# Changes to a minibinder against a Mycolicibacterium protein

The target is an alcohol dehydrogenase GroES-like domain-containing protein from Mycolicibacterium.

Target sequence: MSEVKPTLPAQLCAGDRIHLAPLTRYALTETTREQRVAACEGPVEVIGHDRDGSRIVLRTAVFDVAVPSTVEVGRVIG

Starting binder: NEYKEFEVDGEKIRVIKIELLSSGNWRVIVEFEDGEEGEFRFTDEVKSEKEAVEEVKYFLTLAARYYKKLNQ

In silico complex, binder last:
Amino acid sequence: MSEVKPTLPAQLCAGDRIHLAPLTRYALTETTREQRVAACEGPVEVIGHDRDGSRIVLRTAVFDVAVPSTVEVGRVIG
Amino acid sequence: NEYKEFEVDGEKIRVIKIELLSSGNWRVIVEFEDGEEGEFRFTDEVKSEKEAVEEVKYFLTLAARYYKKLNQ
Repeated sequence: MSEVKPTLPAQLCAGDRIHLAPLTRYALTETTREQRVAACEGPVEVIGHDRDGSRIVLRTAVFDVAVPSTVEVGRVIG
Repeated sequence: NEYKEFEVDGEKIRVIKIELLSSGNWRVIVEFEDGEEGEFRFTDEVKSEKEAVEEVKYFLTLAARYYKKLNQ
């Protein structure tokens, strides 16, 4: 298993890989079952982020989340 | 009602609202133990109130399982 670095959502960049599954409570968009399962099968690529007040909208290859800006995200190193 | 709360990985989760949107998609709002609300919106593969709540429970259960694997 690759090393994981706790990373604030505003510090994530396009191409970073993260563990999205722990963030499911923050789901922002409609999801298909395939997307929900995919998020729980492995790391997911970050597309980008945008600030929305106290939250960061984190756009990913699977589905988007609105994460509190203080909640650390597991960024996969390697 | 019969879906007012459920438990995932030791956390009680309370269903606040279940709504069929004009798009035909189901929307479920829950409250976690820390008071945070989560909103889950599904595509048209979810066809009933019961399916919507079961899908939230399934999703959160998969996520909890994944998280446990990370903390092995």

All structures and effects on binding described here come from computational prediction, not measurement.

## Variant 1: E39I + F59L + Y67T

Predicted affinity increases over the starting design, and this variant becomes the baseline. On the binder's helix, Leu59 keeps the phenylalanine's contacts with target Thr24 and Arg36 but no longer reaches target Phe63. Binder Thr67 still meets target Pro22, while strand residue Ile39, like the glutamate, only grazes target Ala27. Smaller helix side chains may seat better, though no change is tested alone.

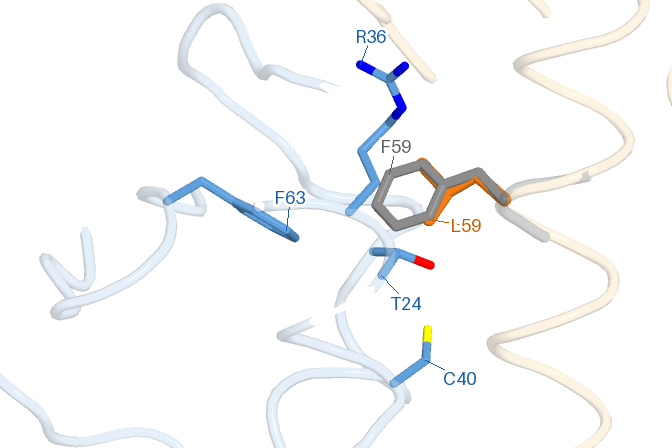
F59L beside target Thr24, Arg36 and Phe63, with the old side chain gray, the new one orange and target residues blue. Here and below, any dashes link polar atoms that lie close in one sampled model; some don't hold up in repeat predictions, and the text doesn't count them.

## Variant 2: E36D + E45S + Y66S

The modelled interaction gets much weaker, so the baseline stays. Binder Tyr66 hydrogen-bonds from the helix to target His19 and lies against Ala21, Pro22 and Cys40 through Gly42; serine merely brushes Cys40. Losing that ring is a likely cause. However, binder Ser45 also gives up a salt bridge to target Arg36, and binder position 36 switches its salt bridge from target Arg55 to Arg25.

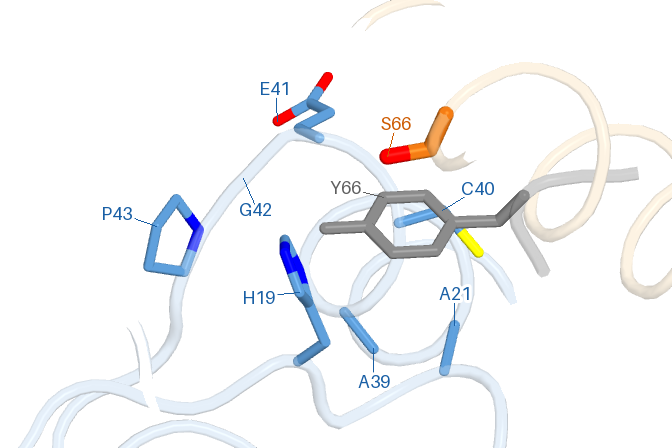
Y66S among target His19, Ala21, Cys40, Glu41 and Gly42.

## Variant 3: F32L + L59M + L60F

This variant is predicted to bind far more weakly and is dropped. In the binder's helix, Met59 keeps target Arg36 but loses Thr24. Binder Phe60 now presses against target Arg25, which Leu32 also contacts, and the salt bridge from binder Asp34 to that arginine disappears. The added ring may crowd this region.

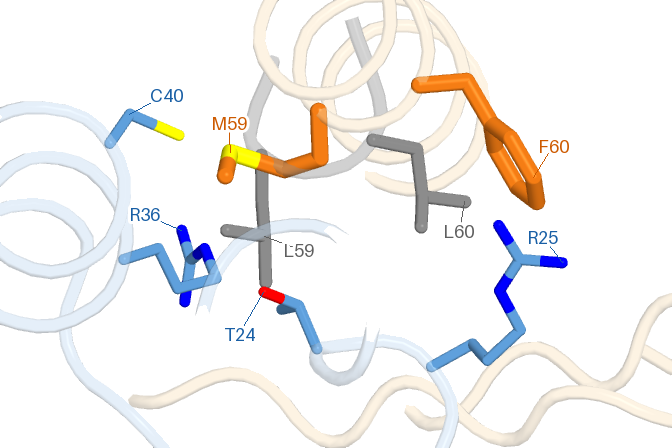
L59M and L60F near target Thr24, Arg25 and Arg36.

## Variant 4: F32P + D44Q + E55F + Y58F

Predicted affinity decreases sharply, leaving the baseline in place. The binder cannot be placed reliably, so its new contacts are unknown. Proline may disrupt the strand where binder Phe32 meets target Arg25, and phenylalanine cannot reproduce binder Glu55's salt bridges to target Arg33 and Arg36.

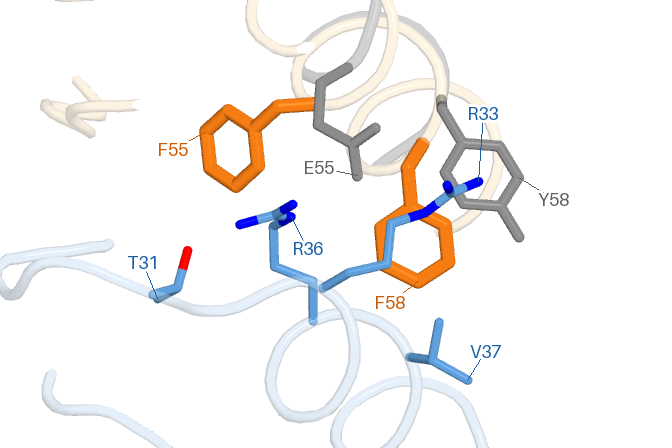
Y58F and E55F laid onto the baseline pose, near target Arg33 and Arg36.

## Variant 5: F32M + E45L + L70Y

The baseline holds, as the modelled interaction gets far weaker. No dependable pose emerges to explain why. In the baseline, binder Phe32 rests against target Arg25, loop residue Glu45 pairs with target Arg36, and helix residue Leu70 touches target His19. The lost charge or the extra bulk near the histidine could contribute.

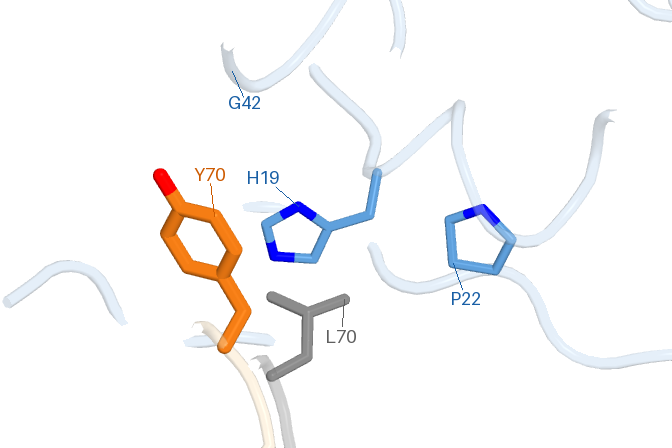
L70Y with target His19, Pro22 and Gly42.

## Variant 6: F32E + E36Y + E55W + Y58D

Predicted affinity is about unchanged, and the changes are not kept. On the binder's helix, Trp55 touches target Arg33 without the former salt bridges, and Asp58 loses contact. Binder Glu32 and Tyr36 both lie against target Arg25. The pose shifts, adding a salt bridge from binder Arg27 to target Glu30 and a backbone hydrogen bond from binder Ile39 to target Thr31, which may offset the losses.

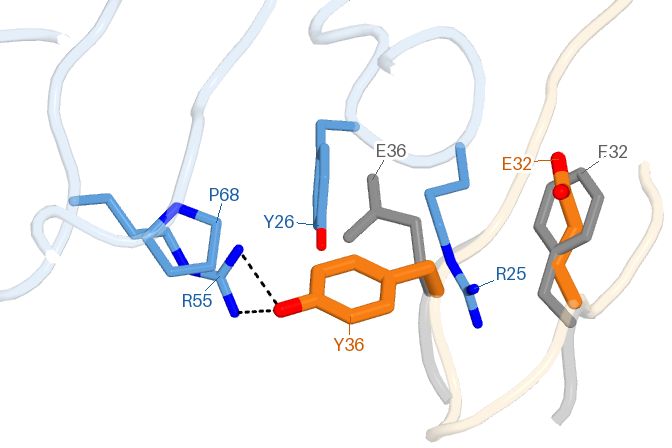
E36Y and F32E near target Arg25, Tyr26 and Arg55, with the old binder laid onto the new pose.

## Variant 7: R41F + Y58V + A63T

This combination is predicted to bind much more weakly and is set aside. Binder strand residue Phe41 keeps backbone pairing with target Thr31, but its ring cannot supply arginine's hydrogen bond to the target Leu28 backbone. On the helix, Val58 loses target Arg33, while Thr63 preserves alanine's contacts. Either loss could matter.

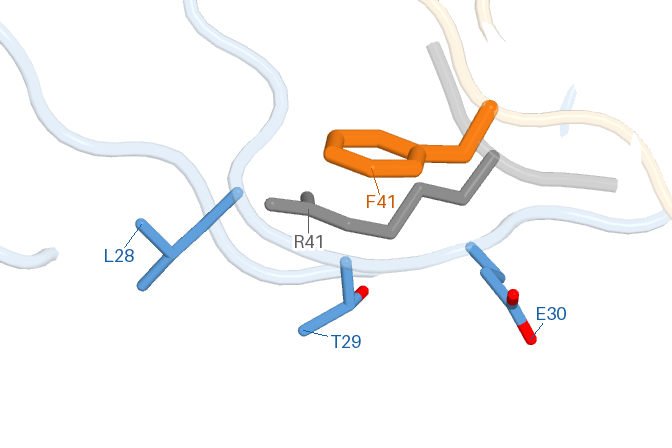
R41F alongside target Leu28, Thr29 and Glu30.

## Variant 8: F32P + T43Q + E55W + L59K

A large decrease in predicted affinity leaves the baseline standing. The pose is too uncertain to read. Binder Lys59 would bring a positive charge beside target Arg36 just as binder Glu55's negative charge is removed, and proline again interrupts a strand. Trp55 is tolerated in variant 6, so it is unlikely to be the whole explanation.

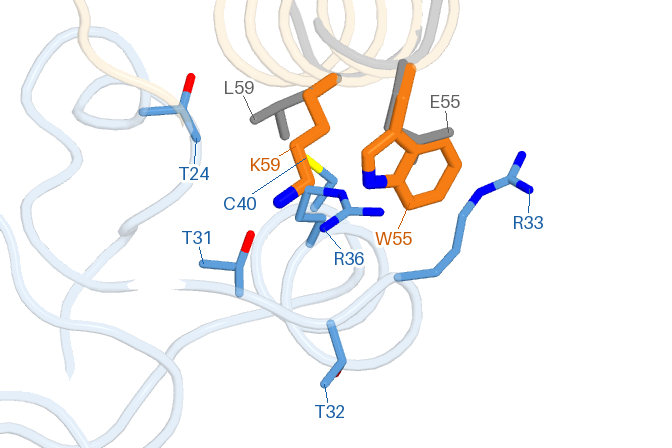
L59K and E55W laid onto the baseline pose, near target Thr24, Arg33 and Arg36.

## Variant 9: Y3L + E36N + T43K + K47D

This variant is predicted to bind more tightly, and all its changes enter the baseline. Binder loop residue Lys43 keeps the backbone pairing with target Thr31 and leans on Thr32 instead of Glu30. Neighbouring Asp44 gains a hydrogen bond and a salt bridge to target Arg36. This rearrangement may outweigh the salt bridges lost at binder positions 34, 36 and 45. Binder positions 3 and 47 make no lasting contact before or after.

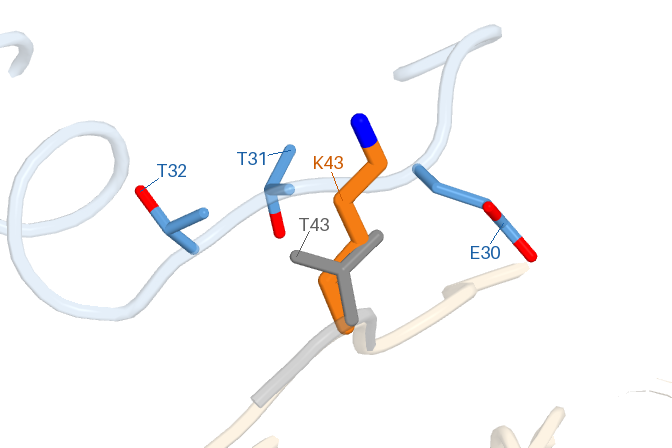
T43K next to target Glu30, Thr31 and Thr32.

## Variant 10: V30A + E31R + F40A

The modelled interaction becomes much weaker than the new baseline's, and nothing is kept. Binder strand residue Phe40 lies against target Arg25, which alanine does not reach, and binder Asp44 loses its bonds to target Arg36. Binder positions 30 and 31 sit off the interface, but shrinking both Val30 and Phe40 may loosen the fold.

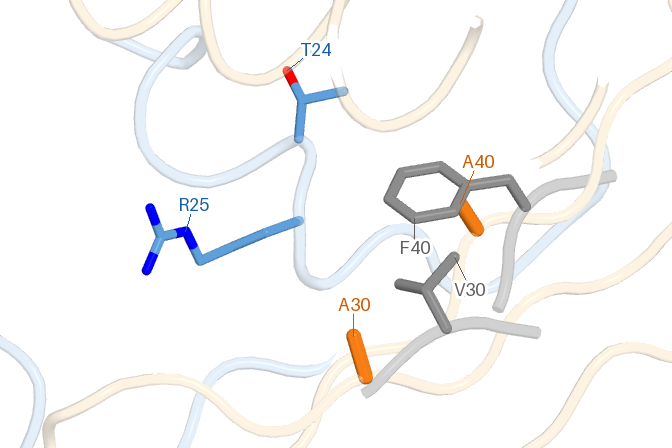
F40A and V30A with target Thr24 and Arg25.

## Variant 11: I39K + K43E + L59M + L62K

Predicted affinity falls steeply, so the baseline is retained. Without a trustworthy pose, only the old contacts offer clues. Binder helix residue Leu62 covers target Cys40, a nonpolar contact that probably suits lysine poorly. Binder Glu43 might also be repelled by nearby target Glu30.

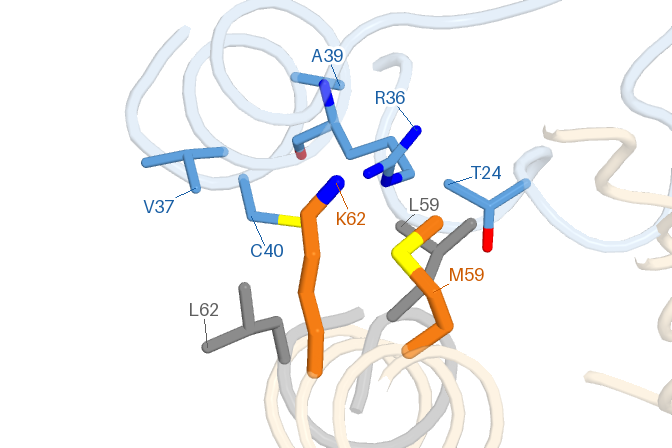
L62K and L59M laid onto the baseline pose, near target Thr24, Arg36 and Cys40.

## Variant 12: E37I + F40A + L70I

Binding is predicted to be far weaker, and the variant is discarded. Binder Ile70 still contacts target His19, but Ala40 again gives up target Arg25. The pose shifts, separating binder Arg41 from the target Leu28 backbone and binder Phe42 from target Arg36. Together with variant 10, this suggests that Phe40 helps position its strand.

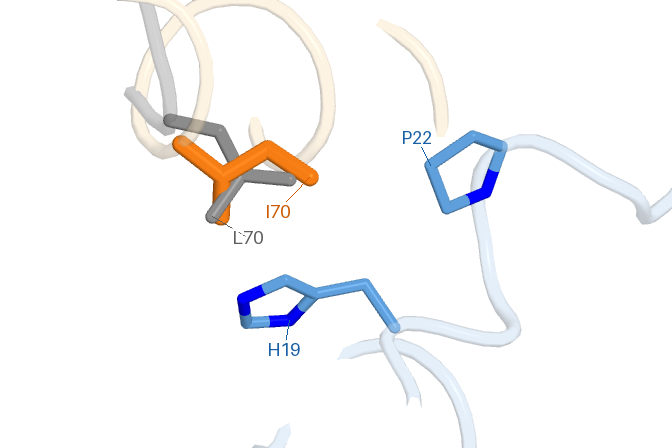
L70I beside target His19 and Pro22.

## Variant 13: S23N + N25A + E37I

The modelled interaction stays about as strong, and the baseline remains. Binder Ala25 loses asparagine's hydrogen bond to target Glu30, while Asn23 in the adjoining loop forms one, plausibly an even trade. Binder Ile37, like the glutamate it replaces, has no persistent target contact.

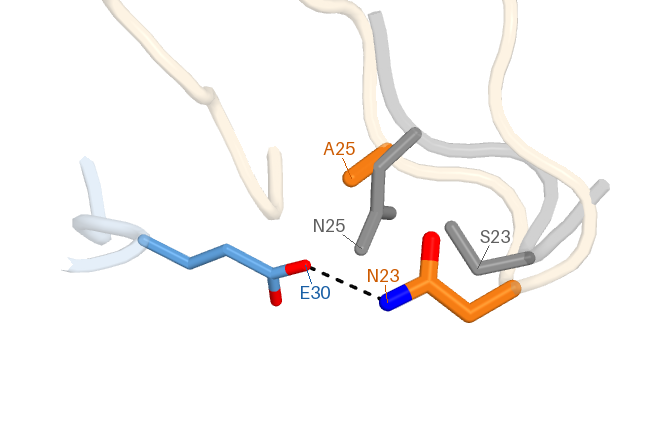
N25A and S23N around target Glu30.

## Variant 14: I39E + T67A + L70I

Predicted affinity decreases greatly, so these changes go no further. On the binder's helix, Ala67 loses target Pro22 and Ala63 comes away from target Ala21 and Thr24, although Ile70 holds target His19. Binder Glu39 only skims the surface. Position 67 may need more bulk than alanine to keep the helix seated.

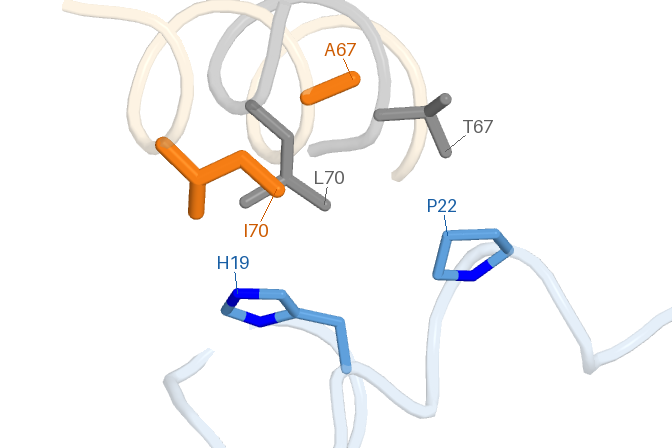
L70I and T67A near target His19 and Pro22.

## Variant 15: F42E + K43Y + D44Y + E55N

This variant is predicted to bind much more weakly and is not adopted. Its placement on the target is unresolved. In the baseline, binder Phe42, Asp44 and Glu55 surround target Arg36 with an aromatic surface and negative charges. Replacing them together probably dismantles that site.

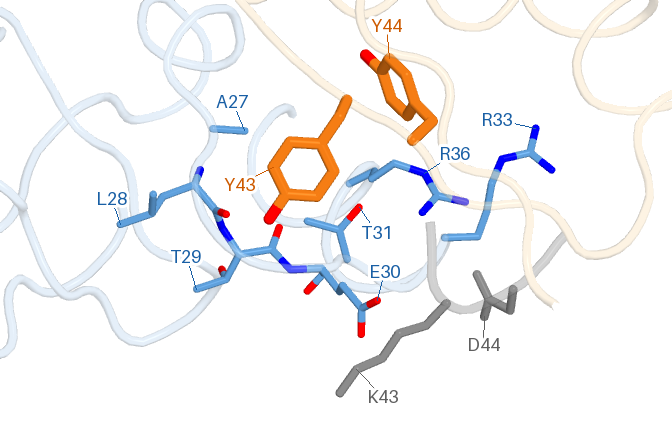
K43Y and D44Y laid onto the baseline pose, near target Glu30, Thr31, Arg33 and Arg36.

## Variant 16: E11K + L21M + K43Q + A63L

The modelled interaction weakens greatly, and the baseline carries on. Reversing the charge at binder strand position 11 removes its salt bridge to target Arg25. Binder Leu63 touches target Pro22 in place of Thr24, perhaps because it is too large for alanine's spot. Binder Gln43 keeps backbone pairing with target Thr31, but Asp44 loses its hydrogen bond to target Arg36.

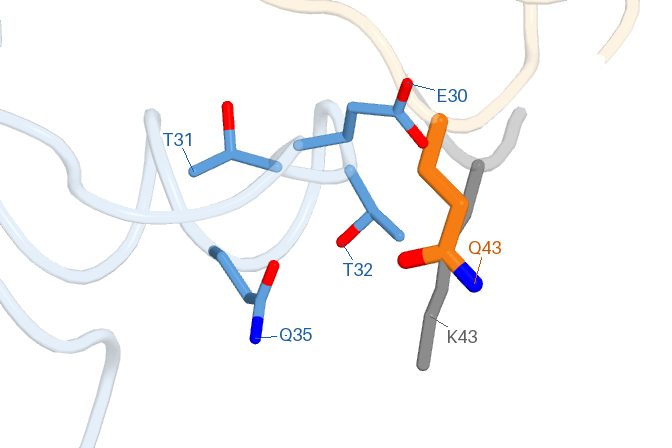
K43Q with target Glu30, Thr31 and Thr32.

## Variant 17: F42Y + E45D + E55Y + L59F

Predicted affinity drops far below the baseline, which stays. Binder Tyr55 lacks glutamate's salt bridges to target Arg33 and Arg36, and binder positions 45 and 58 also lose that Arg33 contact. Binder Tyr42 holds target Arg36 and Phe59 regains target Phe63, apparently without making up for the lost charge pairing.

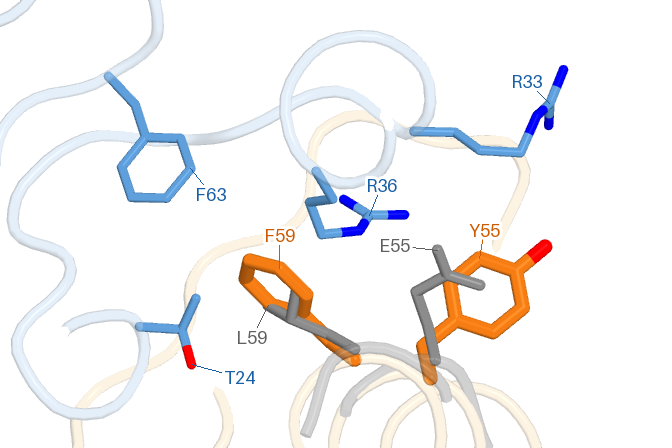
L59F and E55Y among target Thr24, Arg33, Arg36 and Phe63.

## Variant 18: E11W + E55Q + L62K

Much weaker binding is predicted, and the baseline is unchanged. The new contacts cannot be assigned with confidence. The binder loses the acids that pair with target Arg25, Arg33 and Arg36, and lysine again replaces the leucine over target Cys40. A more positive binder face probably suits this arginine-rich surface poorly.

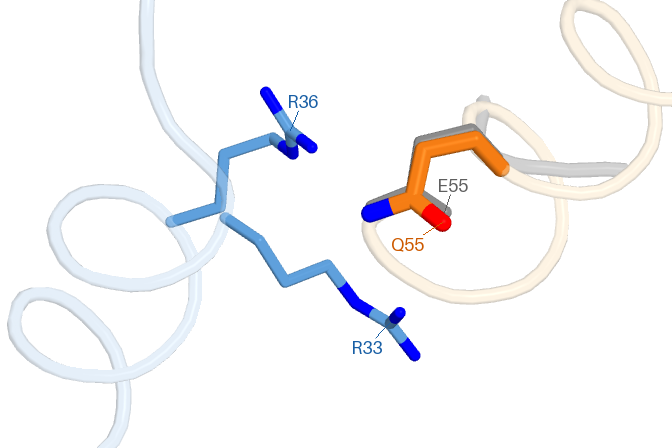
E55Q laid onto the baseline pose, beside target Arg33 and Arg36.

## Variant 19: L3Y + K43T + L59F + T67Y

Restoring these starting residues makes the modelled interaction far weaker, so none is kept. Binder Thr43 still pairs with target Thr31, Phe59 adds target Phe63, and Tyr67 retains target Pro22. Binder Asp44 loses its hydrogen bond to target Arg36, but the contacts otherwise do little to explain so large a decrease.

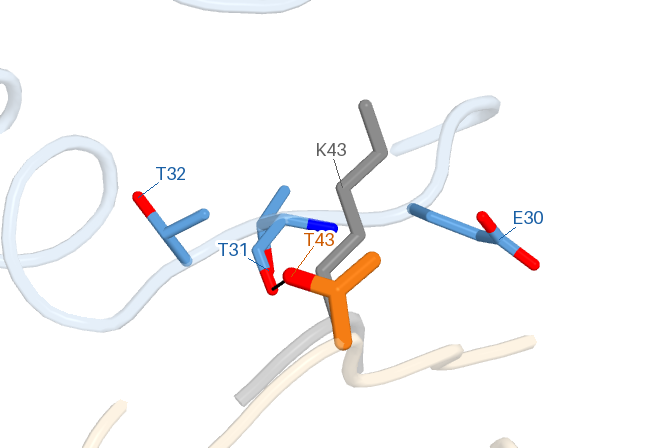
K43T beside target Glu30, Thr31 and Thr32.

## The final design

Variant 9 is the best overall, carrying Y3L + E36N + E39I + T43K + K47D + F59L + Y67T. It is predicted to bind far more tightly than the starting design, with a confidently modelled interface.

Final sequence: NELKEFEVDGEKIRVIKIELLSSGNWRVIVEFEDGNEGIFRFKDEVDSEKEAVEEVKYLLTLAARYTKKLNQ

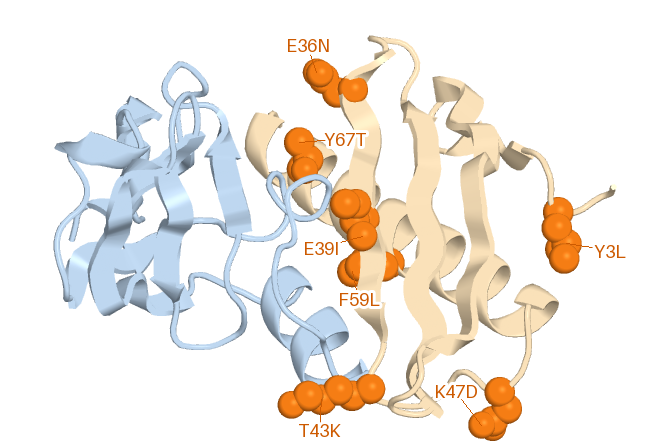
The final complex, with the target pale blue, the binder pale orange and side chains that differ from the start as orange spheres.

## What this target wants from a binder

Because changes always come in groups, preferences at single positions are inferences. The predictions favor acids and aromatic rings around the target's arginines: binder Asp44, Glu55 and Phe42 at target Arg36; binder Glu55 and Tyr58 at target Arg33; and binder Glu11, Phe32 and Phe40 at target Arg25. They also favor backbone pairing with target Thr31 through binder Arg41 and Lys43, with the arginine donating a hydrogen bond to the target Leu28 backbone.

Along the binder's helix, the preferred pattern is a broad Tyr66 ring between target His19 and Cys40, leucines at 59, 62 and 70, a small Ala63 and a modest Thr67.

Predicted affinity suffers in combinations that trim binder Phe40 or Tyr66, put proline in a strand, or place lysine at binder position 59 or 62. Removing binder Glu55 is tolerated only in a variant whose pose shifts. Extra contact is not always a gain: binder Phe59 reaches more of the target, yet the favored designs carry leucine.